# Fitting a helical minibinder to a Sulfuracidifex DUF47 protein

This site on a DUF47 family protein from Sulfuracidifex poses a problem of mixed chemistry. Aromatic and aliphatic side chains lie among glutamates on a largely helical surface, so a binder has to cover greasy patches without stranding the charges beside them. All structures and outcomes here are computed, and none has been tested by experiment.

Target sequence: MSMSDIKVSRILFEFETIIKDHSFYLDELQNMIEIPEFDVEKAERLIKRMRRVRRDLERGINVITQNVESMSETNMKEEALGILNYLMTVGLKEEKEMLMQLKDSLTKRGIQNDLEKDVDQIQRILNNISRFSF

Starting binder, 94 residues: HLTKEELKELKEFLEKRIDRLESFLEVLKEQFDKFAKRLEKAINSDSGLSKEEKEETIKSHKEAMKNIKPIFKRIEQIKENVKKELEEVEEKLN

Folding the sequences together gives this model.
Amino acid sequence: MSMSDIKVSRILFEFETIIKDHSFYLDELQNMIEIPEFDVEKAERLIKRMRRVRRDLERGINVITQNVESMSETNMKEEALGILNYLMTVGLKEEKEMLMQLKDSLTKRGIQNDLEKDVDQIQRILNNISRFSF
Amino acid sequence: HLTKEELKELKEFLEKRIDRLESFLEVLKEQFDKFAKRLEKAINSDSGLSKEEKEETIKSHKEAMKNIKPIFKRIEQIKENVKKELEEVEEKLN
């Protein structure tokens, strides 16, 4: 087992919890967008929680993208690539789209926000993943 | 080349890996189902679409979402490959 195998193995173990947390916050984000009454404090707390989860995802994705080509364990390498493909296709793409909707909703309500930075961060992560063939 | 103790450690590692792959696959399938439901809900809430247009859009998205099934199938295959490795280790321990 190579050092790259060990590094990626730890990230794969962590991703189960991180992906569950991410999906939970996507549910909360959708509910917030759909409710006519808008709670600014709830929105700020949700955005901070999503930023923490996204930071954990980005760190794990970077470990995978930096190590996957050096991995010697074929099954683990294929698992890592499959999860990157899932995150690109579903997880992060969905988050980006929902954050754009939240940004539009806040703008219509006259509420100042910096969500373009979050959208830009997600796009950079997606660009990094897109280097790989699935 | 592995000792009996090393084979026992490998067996336990492979068993944990199978359990993790099963749990992770369940998590991914649940999140995909939630994604599909969120998308359908958003389409149904679009006042700019007729009922027929909403139905066609949902149908089109369901067809496009079939592209996710290969990811699940690949993870299932990895689980089966790890199960075969476990069987080989168990045979060496007998």
């Amino acid at each position: 087992m190579s050092m790259s195998d060990i590094k990626v193995s730890r990230i794969l173990f962590e991703f189960e919890t991180i992906i569950k947390d991410h999906s939970f916050y996507l549910d909360e984000l959708q509910n917030m967008i759909e409710i006519p009454e808008f709670d600014v404090e709830k929105a700020e707390r949700l955005i901070k929680r999503m930023r923490r989860v996204r930071r954990d995802l980005e760190r794990g994705i970077n470990v995978i993208t930096q190590n996957v080509e050096s991995m010697s364990e074929t099954n683990m390498k294929e698992e890592a690539l499959g999860i990157l493909n899932y995150l690109m296709t579903v997880g992060l793409k969905e988050e980006k789209e929902m954050l754009m909707q939240l940004k539009d909703s806040l703008t219509k309500r006259g509420i100042q926000n910096d969500l373009e930075k979050d959208v830009d961060q997600i796009q950079r992560i997606l660009n990094n993943i897109s280097r790989f063939s699935f | 080349h592995l000792t009996k103790e090393e084979l026992k450690e490998l067996k336990e590692f492979l068993e944990k890996r199978i359990d993790r792959l099963e749990s992770f696959l369940e998590v991914l399938k649940e999140q995909f189902d939630k994604f599909a439901k969120r998308l359908e809900k958003a389409i149904n809430s679009d006042s700019g679409l007729s009922k027929e247009e909403k139905e066609e859009t949902i149908k089109s998205h369901k067809e496009a979402m079939k592209n996710i099934k290969p990811i699940f199938k690949r993870i299932e295959q990895i689980k089966e490959n790890v199960k075969k490795e476990l069987e080989e280790v168990e045979e060496k321990l007998n």

The binder meets the target with two helices. The first runs from target Met1 and Phe13 past Tyr86 to Glu34, and the second lies along the stretch from target Glu73 to Val90. Each mutant is compared with the baseline, the best design up to that point, which is initially the starting binder.

## The margins and the first helix

A64S adds a hydroxyl to the second helix, where binder Ala64 has no steady contact with the target. The ranking is essentially unchanged. Serine finds no partner either, as might be expected outside the interface, and the baseline stands.

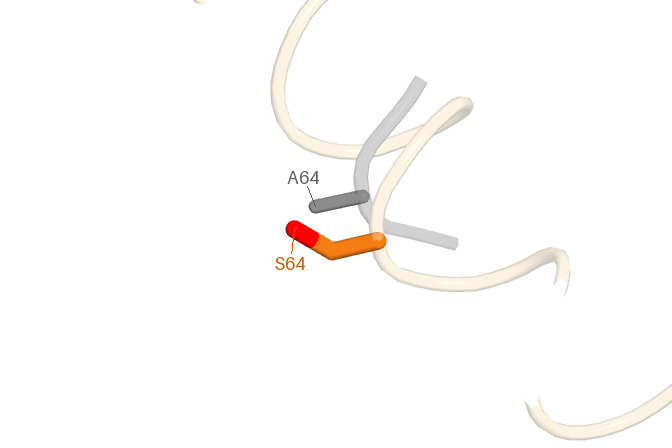
A64S, with no target residue near enough to draw; close-ups show the old side chain in gray, the new one in orange and target residues in blue. Throughout, dashed lines are the polar contacts of just the one model drawn; the text counts only contacts that most of the models share.

V27F/E85R replaces binder Val27, which rests on target Glu16 and Lys20, and binder Glu85, which sits near the like-charged target Glu73. The pair is computed to be strongly unfavorable and is dropped. Phe27 lies against target Ile19, Lys20 and Ser23, while Arg85 makes no lasting contact. The binder shifts, and its Ser23 loses a hydrogen bond to target Glu16. The ring may be too bulky for this spot, though neither replacement is tested alone.

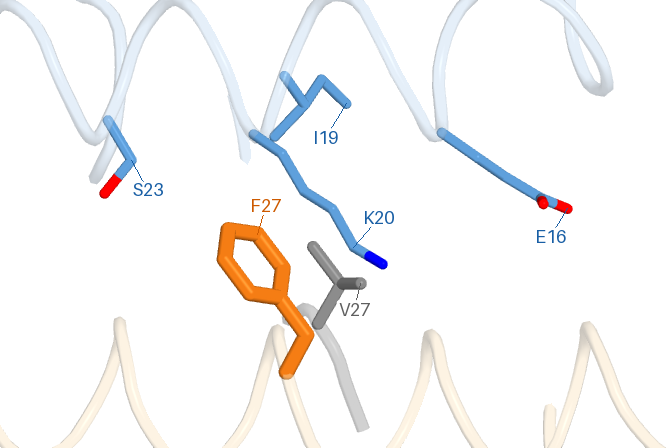
V27F beside target Glu16, Ile19, Lys20 and Ser23.

F35K/R38M alters neighboring turns of the first helix. Binder Phe35 covers target Val90 and Glu94, and binder Arg38 forms salt bridges with Asp27 and Glu94 while touching Gln30 and Met98. The result is a large predicted loss. The mutant cannot be placed reliably on the target, so there are no new contacts to read. Putting a charge on a hydrophobic patch and removing one from between acids could each contribute.

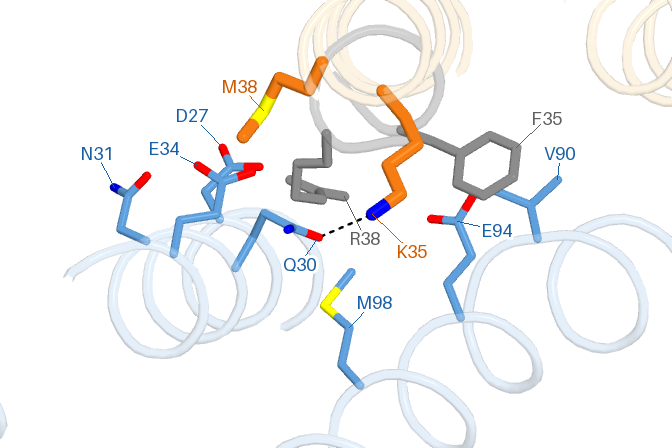
F35K/R38M among target Asp27, Gln30, Val90, Glu94 and Met98.

F24Y adds a hydroxyl to binder Phe24, which nestles against target Phe15, Glu16, Ile19 and Ile83. This mutant ranks worse. Tyr24 hydrogen-bonds to the backbone of target Leu12 and Glu16 but leaves Ile19, and a backbone hydrogen bond between binder Phe32 and target Tyr86 disappears. The new bonds probably fail to repay the cost of burying a polar group and disturbing the packing, so phenylalanine stays.

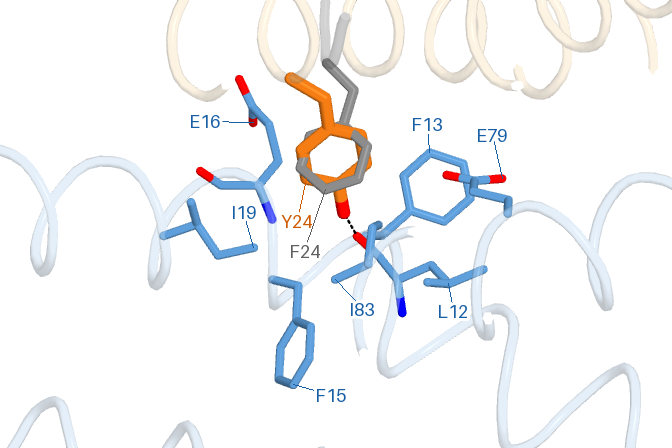
F24Y with target Leu12, Phe15, Glu16, Ile19 and Ile83.

## The second helix

R74K exchanges one positive side chain for another where binder Arg74 leans on target Glu78. The prediction hardly moves. Lysine keeps the same contact, suggesting that either long, basic residue will serve, and arginine is retained.

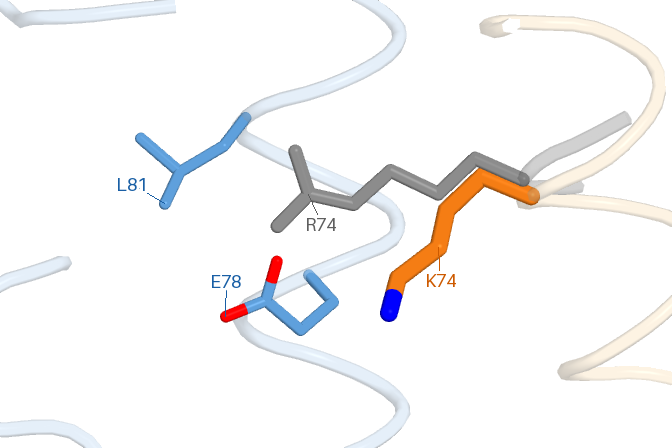
R74K near target Glu78 and Leu81.

I68F puts a ring in place of binder Ile68, which touches target Thr89 and Val90. It ranks about level with the baseline and is not adopted. Phe68 meets target Asn85 and Thr89, and the binder shifts so that its Arg17 trades a salt bridge with target Glu79 for one with Glu16. The extra bulk seems to rearrange contacts for no net benefit.

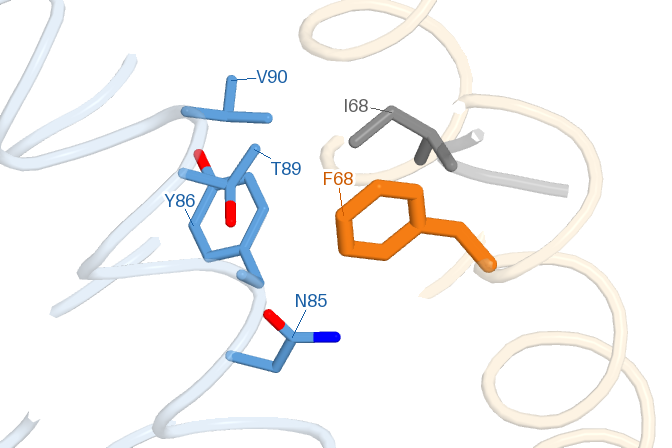
I68F beside target Asn85, Tyr86, Thr89 and Val90.

I75M changes binder Ile75, which has no consistent partner on the target. The replacement is computed to be favorable and enters the baseline. Met75 reaches target Ile83, probably because its longer, unbranched chain spans a gap that isoleucine cannot. The first helix also adjusts: binder Lys16 now meets target Phe13, while binder Phe24 and Leu28 leave target Ile19.

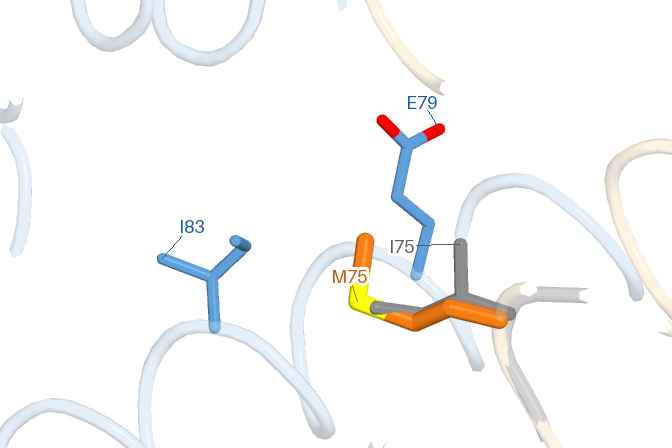
I75M with target Glu79 and Ile83.

## The Phe13 patch and the middle of the site

K16R replaces binder Lys16, now lying against target Phe13. This brings a predicted gain, and the baseline becomes I75M/K16R. Arg16 keeps the same partner, and binder Phe13 picks up target Met1. A flat guanidinium group may lie against an aromatic ring better than lysine's amine does, although the contacts alone do not establish that geometry.

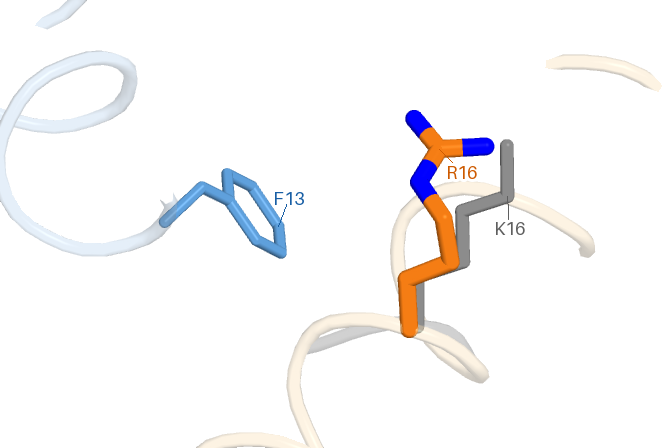
K16R next to target Phe13.

I71V/I78V trims a carbon from binder Ile71, which touches target Gly82 and Asn85, and from binder Ile78, which touches Asn75, Glu78 and Glu79. The mutant ranks worse, so both isoleucines stay. Val78 keeps the same partners, while Val71 exchanges Gly82 for Tyr86. Farther off, binder Phe13 and Arg16 lose target Phe13. Shorter side chains may let the binder settle differently, but the cost cannot be assigned to either one.

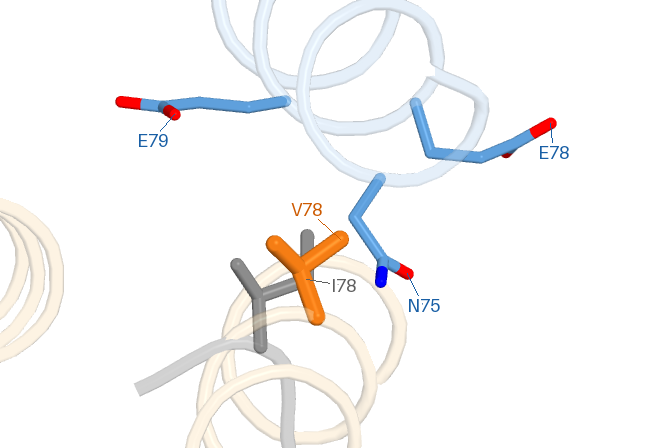
I78V with target Asn75, Glu78 and Glu79.

V27T/Q31Y changes binder Val27, in contact with target Lys20, and binder Gln31, which rests on Leu26 and Tyr86. It ranks far below the baseline and is set aside. Thr27 hydrogen-bonds to target Glu16, and Tyr31 spreads across Ile19, Ser23, Leu26, Tyr86 and Gly91, with a hydrogen bond to His22. Meanwhile binder Arg20 and Ser23 lose their packing on target Glu16, and the two Phe13 rings separate. One reading is that the tyrosine wedges in at the expense of the wider fit, though the threonine may share responsibility.

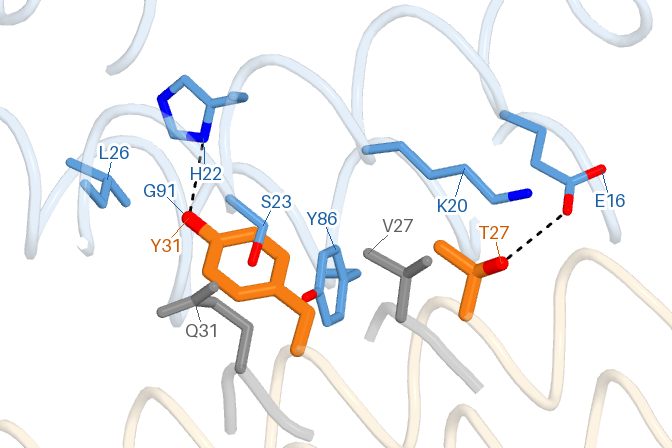
V27T/Q31Y among target Glu16, Lys20, His22, Ser23, Leu26 and Tyr86.

## The acidic stretch from Glu73 to Glu79

R17L removes the charge of binder Arg17, which pairs with target Glu73 and lies against Met76. A predicted loss follows, and arginine is kept. Leucine still touches Met76 but cannot form the salt bridge, and binder Phe13, Arg16 and Arg20 all come away from target Phe13. The charge appears to help hold this end of the helix in place.

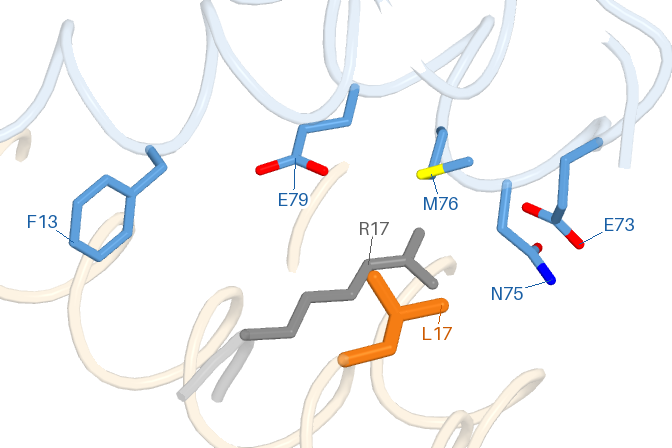
R17L with target Phe13, Glu73, Met76 and Glu79.

R74Y puts an aromatic residue at binder Arg74, which in this baseline forms a salt bridge with target Glu78. The change is computed to be unfavorable. Tyr74 touches and hydrogen-bonds to the same glutamate, but binder Phe13 and Arg16 again lose target Phe13. Since lysine is tolerated in the earlier baseline, positive charge is the likely preference here, and Arg74 remains.

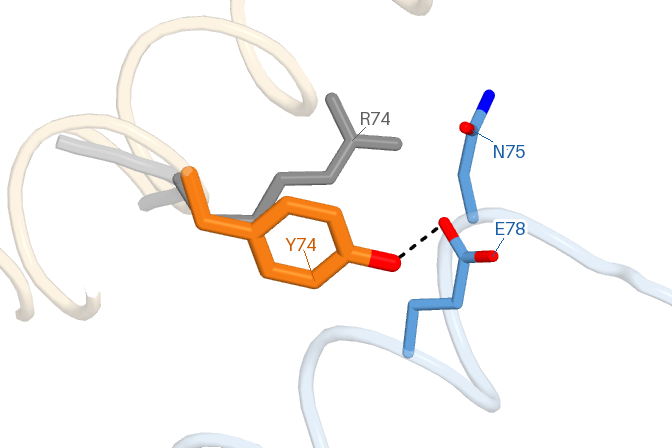
R74Y near target Asn75 and Glu78.

## Around Ile83

F24A/M75F removes a ring from one helix and adds one to the other. Binder Phe24 now contacts target Leu12, Phe15, Glu16 and Ile83, and binder Met75 also touches Ile83. The predicted loss is large, leaving the baseline as it is. Ala24 makes no stable contact, while Phe75 covers target Glu79, Gly82 and Ile83. The new ring probably cannot fill the space vacated by the old one, though it may also carry a cost of its own.

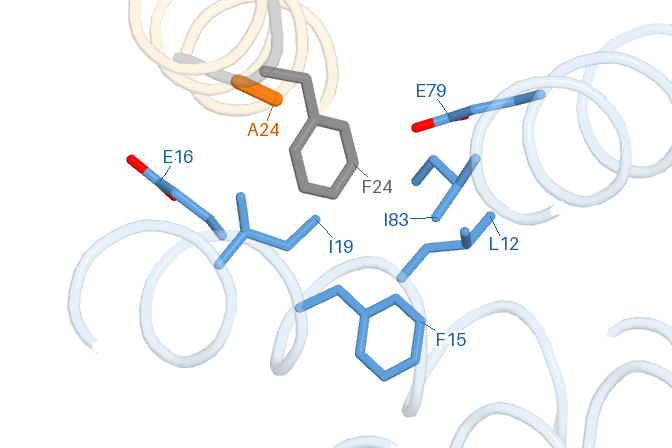
F24A with target Leu12, Phe15, Glu16, Ile19 and Ile83.

F24L/R38K makes milder replacements at the same binder Phe24 and at binder Arg38, which now touches and hydrogen-bonds to target Gln30. This mutant ranks worse and is not carried forward. Leu24 reaches only target Ile19 and Ile83. Lys38 keeps Gln30 and adds a salt bridge to Glu94, but binder Lys41 loses its bridge to target Glu34. Leucine's smaller coverage is a plausible cause, although the lysine cannot be ruled out.

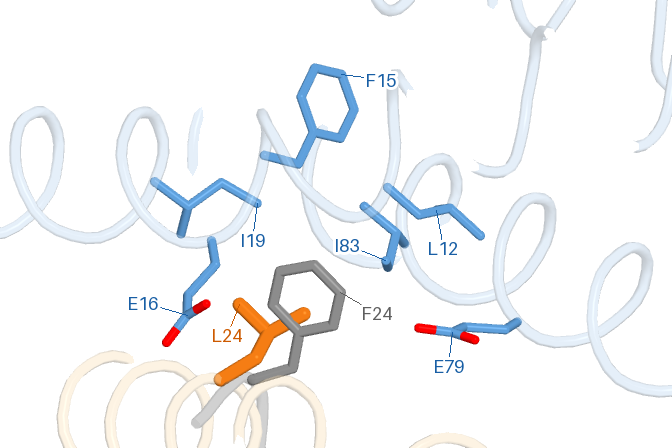
F24L with target Leu12, Phe15, Glu16, Ile19 and Ile83.

## The exposed flank of the first helix

S23N lengthens binder Ser23, which sits against target Glu16. The outcome is neutral, and serine stays. Asn23 adds a hydrogen bond to that glutamate, but at an exposed edge such a bond may do little more than replace one to water.

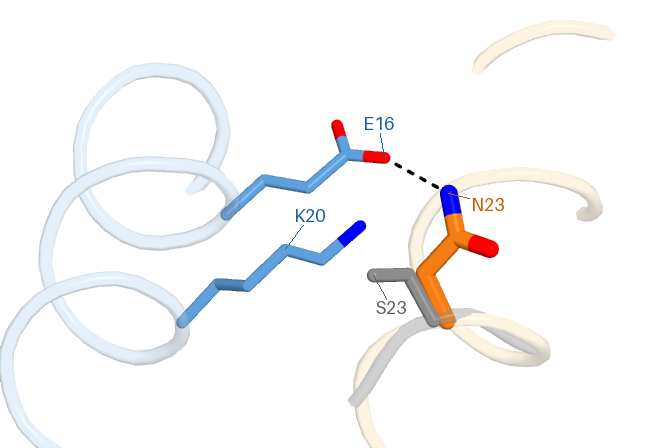
S23N near target Glu16 and Lys20.

R16Q substitutes a shorter, neutral side chain for binder Arg16, the partner of target Phe13. The replacement is computed to be unfavorable and is discarded. Gln16 holds no steady contact, and binder Phe13 also slips off target Phe13. Arginine thus ranks above both lysine and glutamine, consistent with a need for reach and a flat, positive tip against the ring.

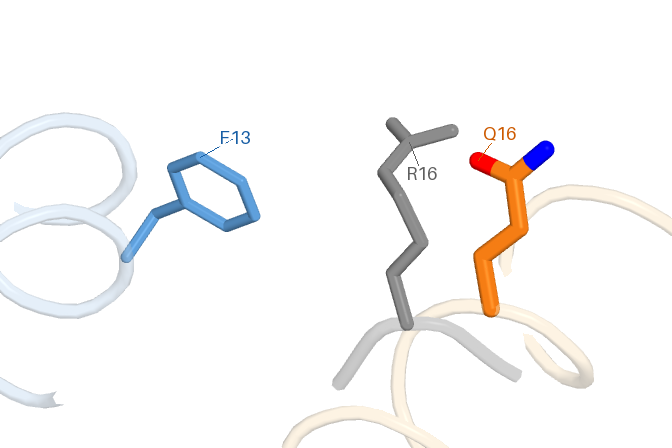
R16Q next to target Phe13.

## The contacts with Glu79 and Glu34

L21V/K41R shortens binder Leu21, which rests on target Glu79, and changes binder Lys41, which forms a salt bridge with target Glu34. The pair gives a large predicted gain and becomes the baseline. Both new residues keep the old partners, so the local contacts do not explain the size of the change.

Elsewhere, binder Arg20 gains a hydrogen bond to the backbone of target Ser9, and binder Glu26 pairs with target Lys20. Binder Phe24 leaves target Leu12 and Phe15 for Tyr86. Valine may let the helix seat differently, or arginine may steady its far end, but no mutant separates the two effects.

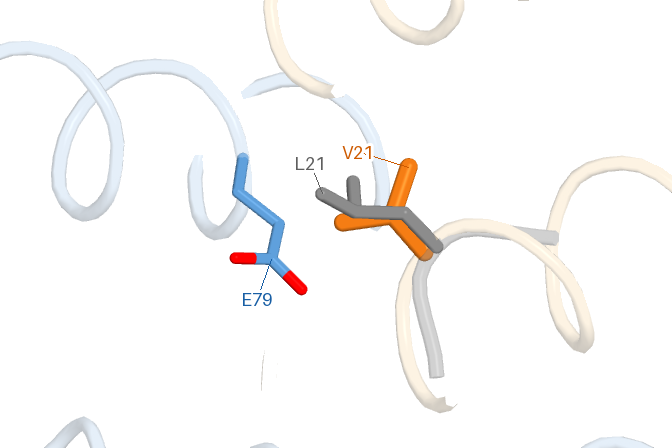
L21V beside target Glu79.

## What this target wants

The best design carries K16R/L21V/K41R/I75M. It ranks far better than the start, and its interface is predicted with confidence.

Final binder: HLTKEELKELKEFLERRIDRVESFLEVLKEQFDKFAKRLERAINSDSGLSKEEKEETIKSHKEAMKNIKPIFKRMEQIKENVKKELEEVEEKLN

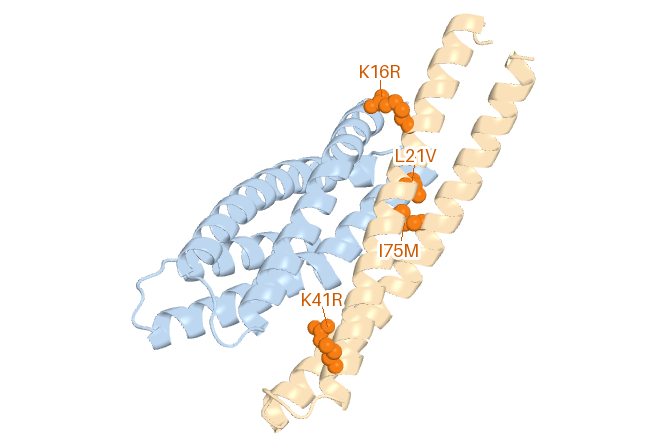
The whole final complex, with the target in pale blue, the binder in pale orange and side chains that differ from the start as orange spheres.

The predictions favor a hydrophobic center over target Ile83, Tyr86 and Val90, supplied by binder Phe24, Leu28, Phe35, Ile68 and Ile71. Position 24 does best as phenylalanine among the residues tried, though only tyrosine is tested alone. Position 75 prefers flexible methionine to isoleucine, and in the final model it lies on target Glu79 and Gly82. Binder Ile78 packs nearby, and Val21 is supported only in combination with Arg41.

Around that center, the predictions favor long, positive side chains. Binder Arg16 lies on target Phe13, Arg17 pairs with Glu73, Arg20 with Glu79, Arg38 with Glu94 and Arg41 with Glu34, while arginine or lysine at 74 faces Glu78. The target Phe13 patch deserves particular attention, because many lower-ranking mutants lose contact with it, even when the replacement is far away.

The changes to avoid are removing the charge at binder position 16, 17 or 74 and adding a hydroxyl to Phe24. Paired replacements also argue, less directly, against rings at 27 or 31, shrinking Phe24, shortening Ile71 and Ile78 together, and giving up both Phe35 and Arg38. The replacements tried at 23, 64 and 68 make little difference. A new hydrogen bond or broader local packing is not enough to ensure a predicted gain, so each replacement should be judged by how the whole binder sits afterward.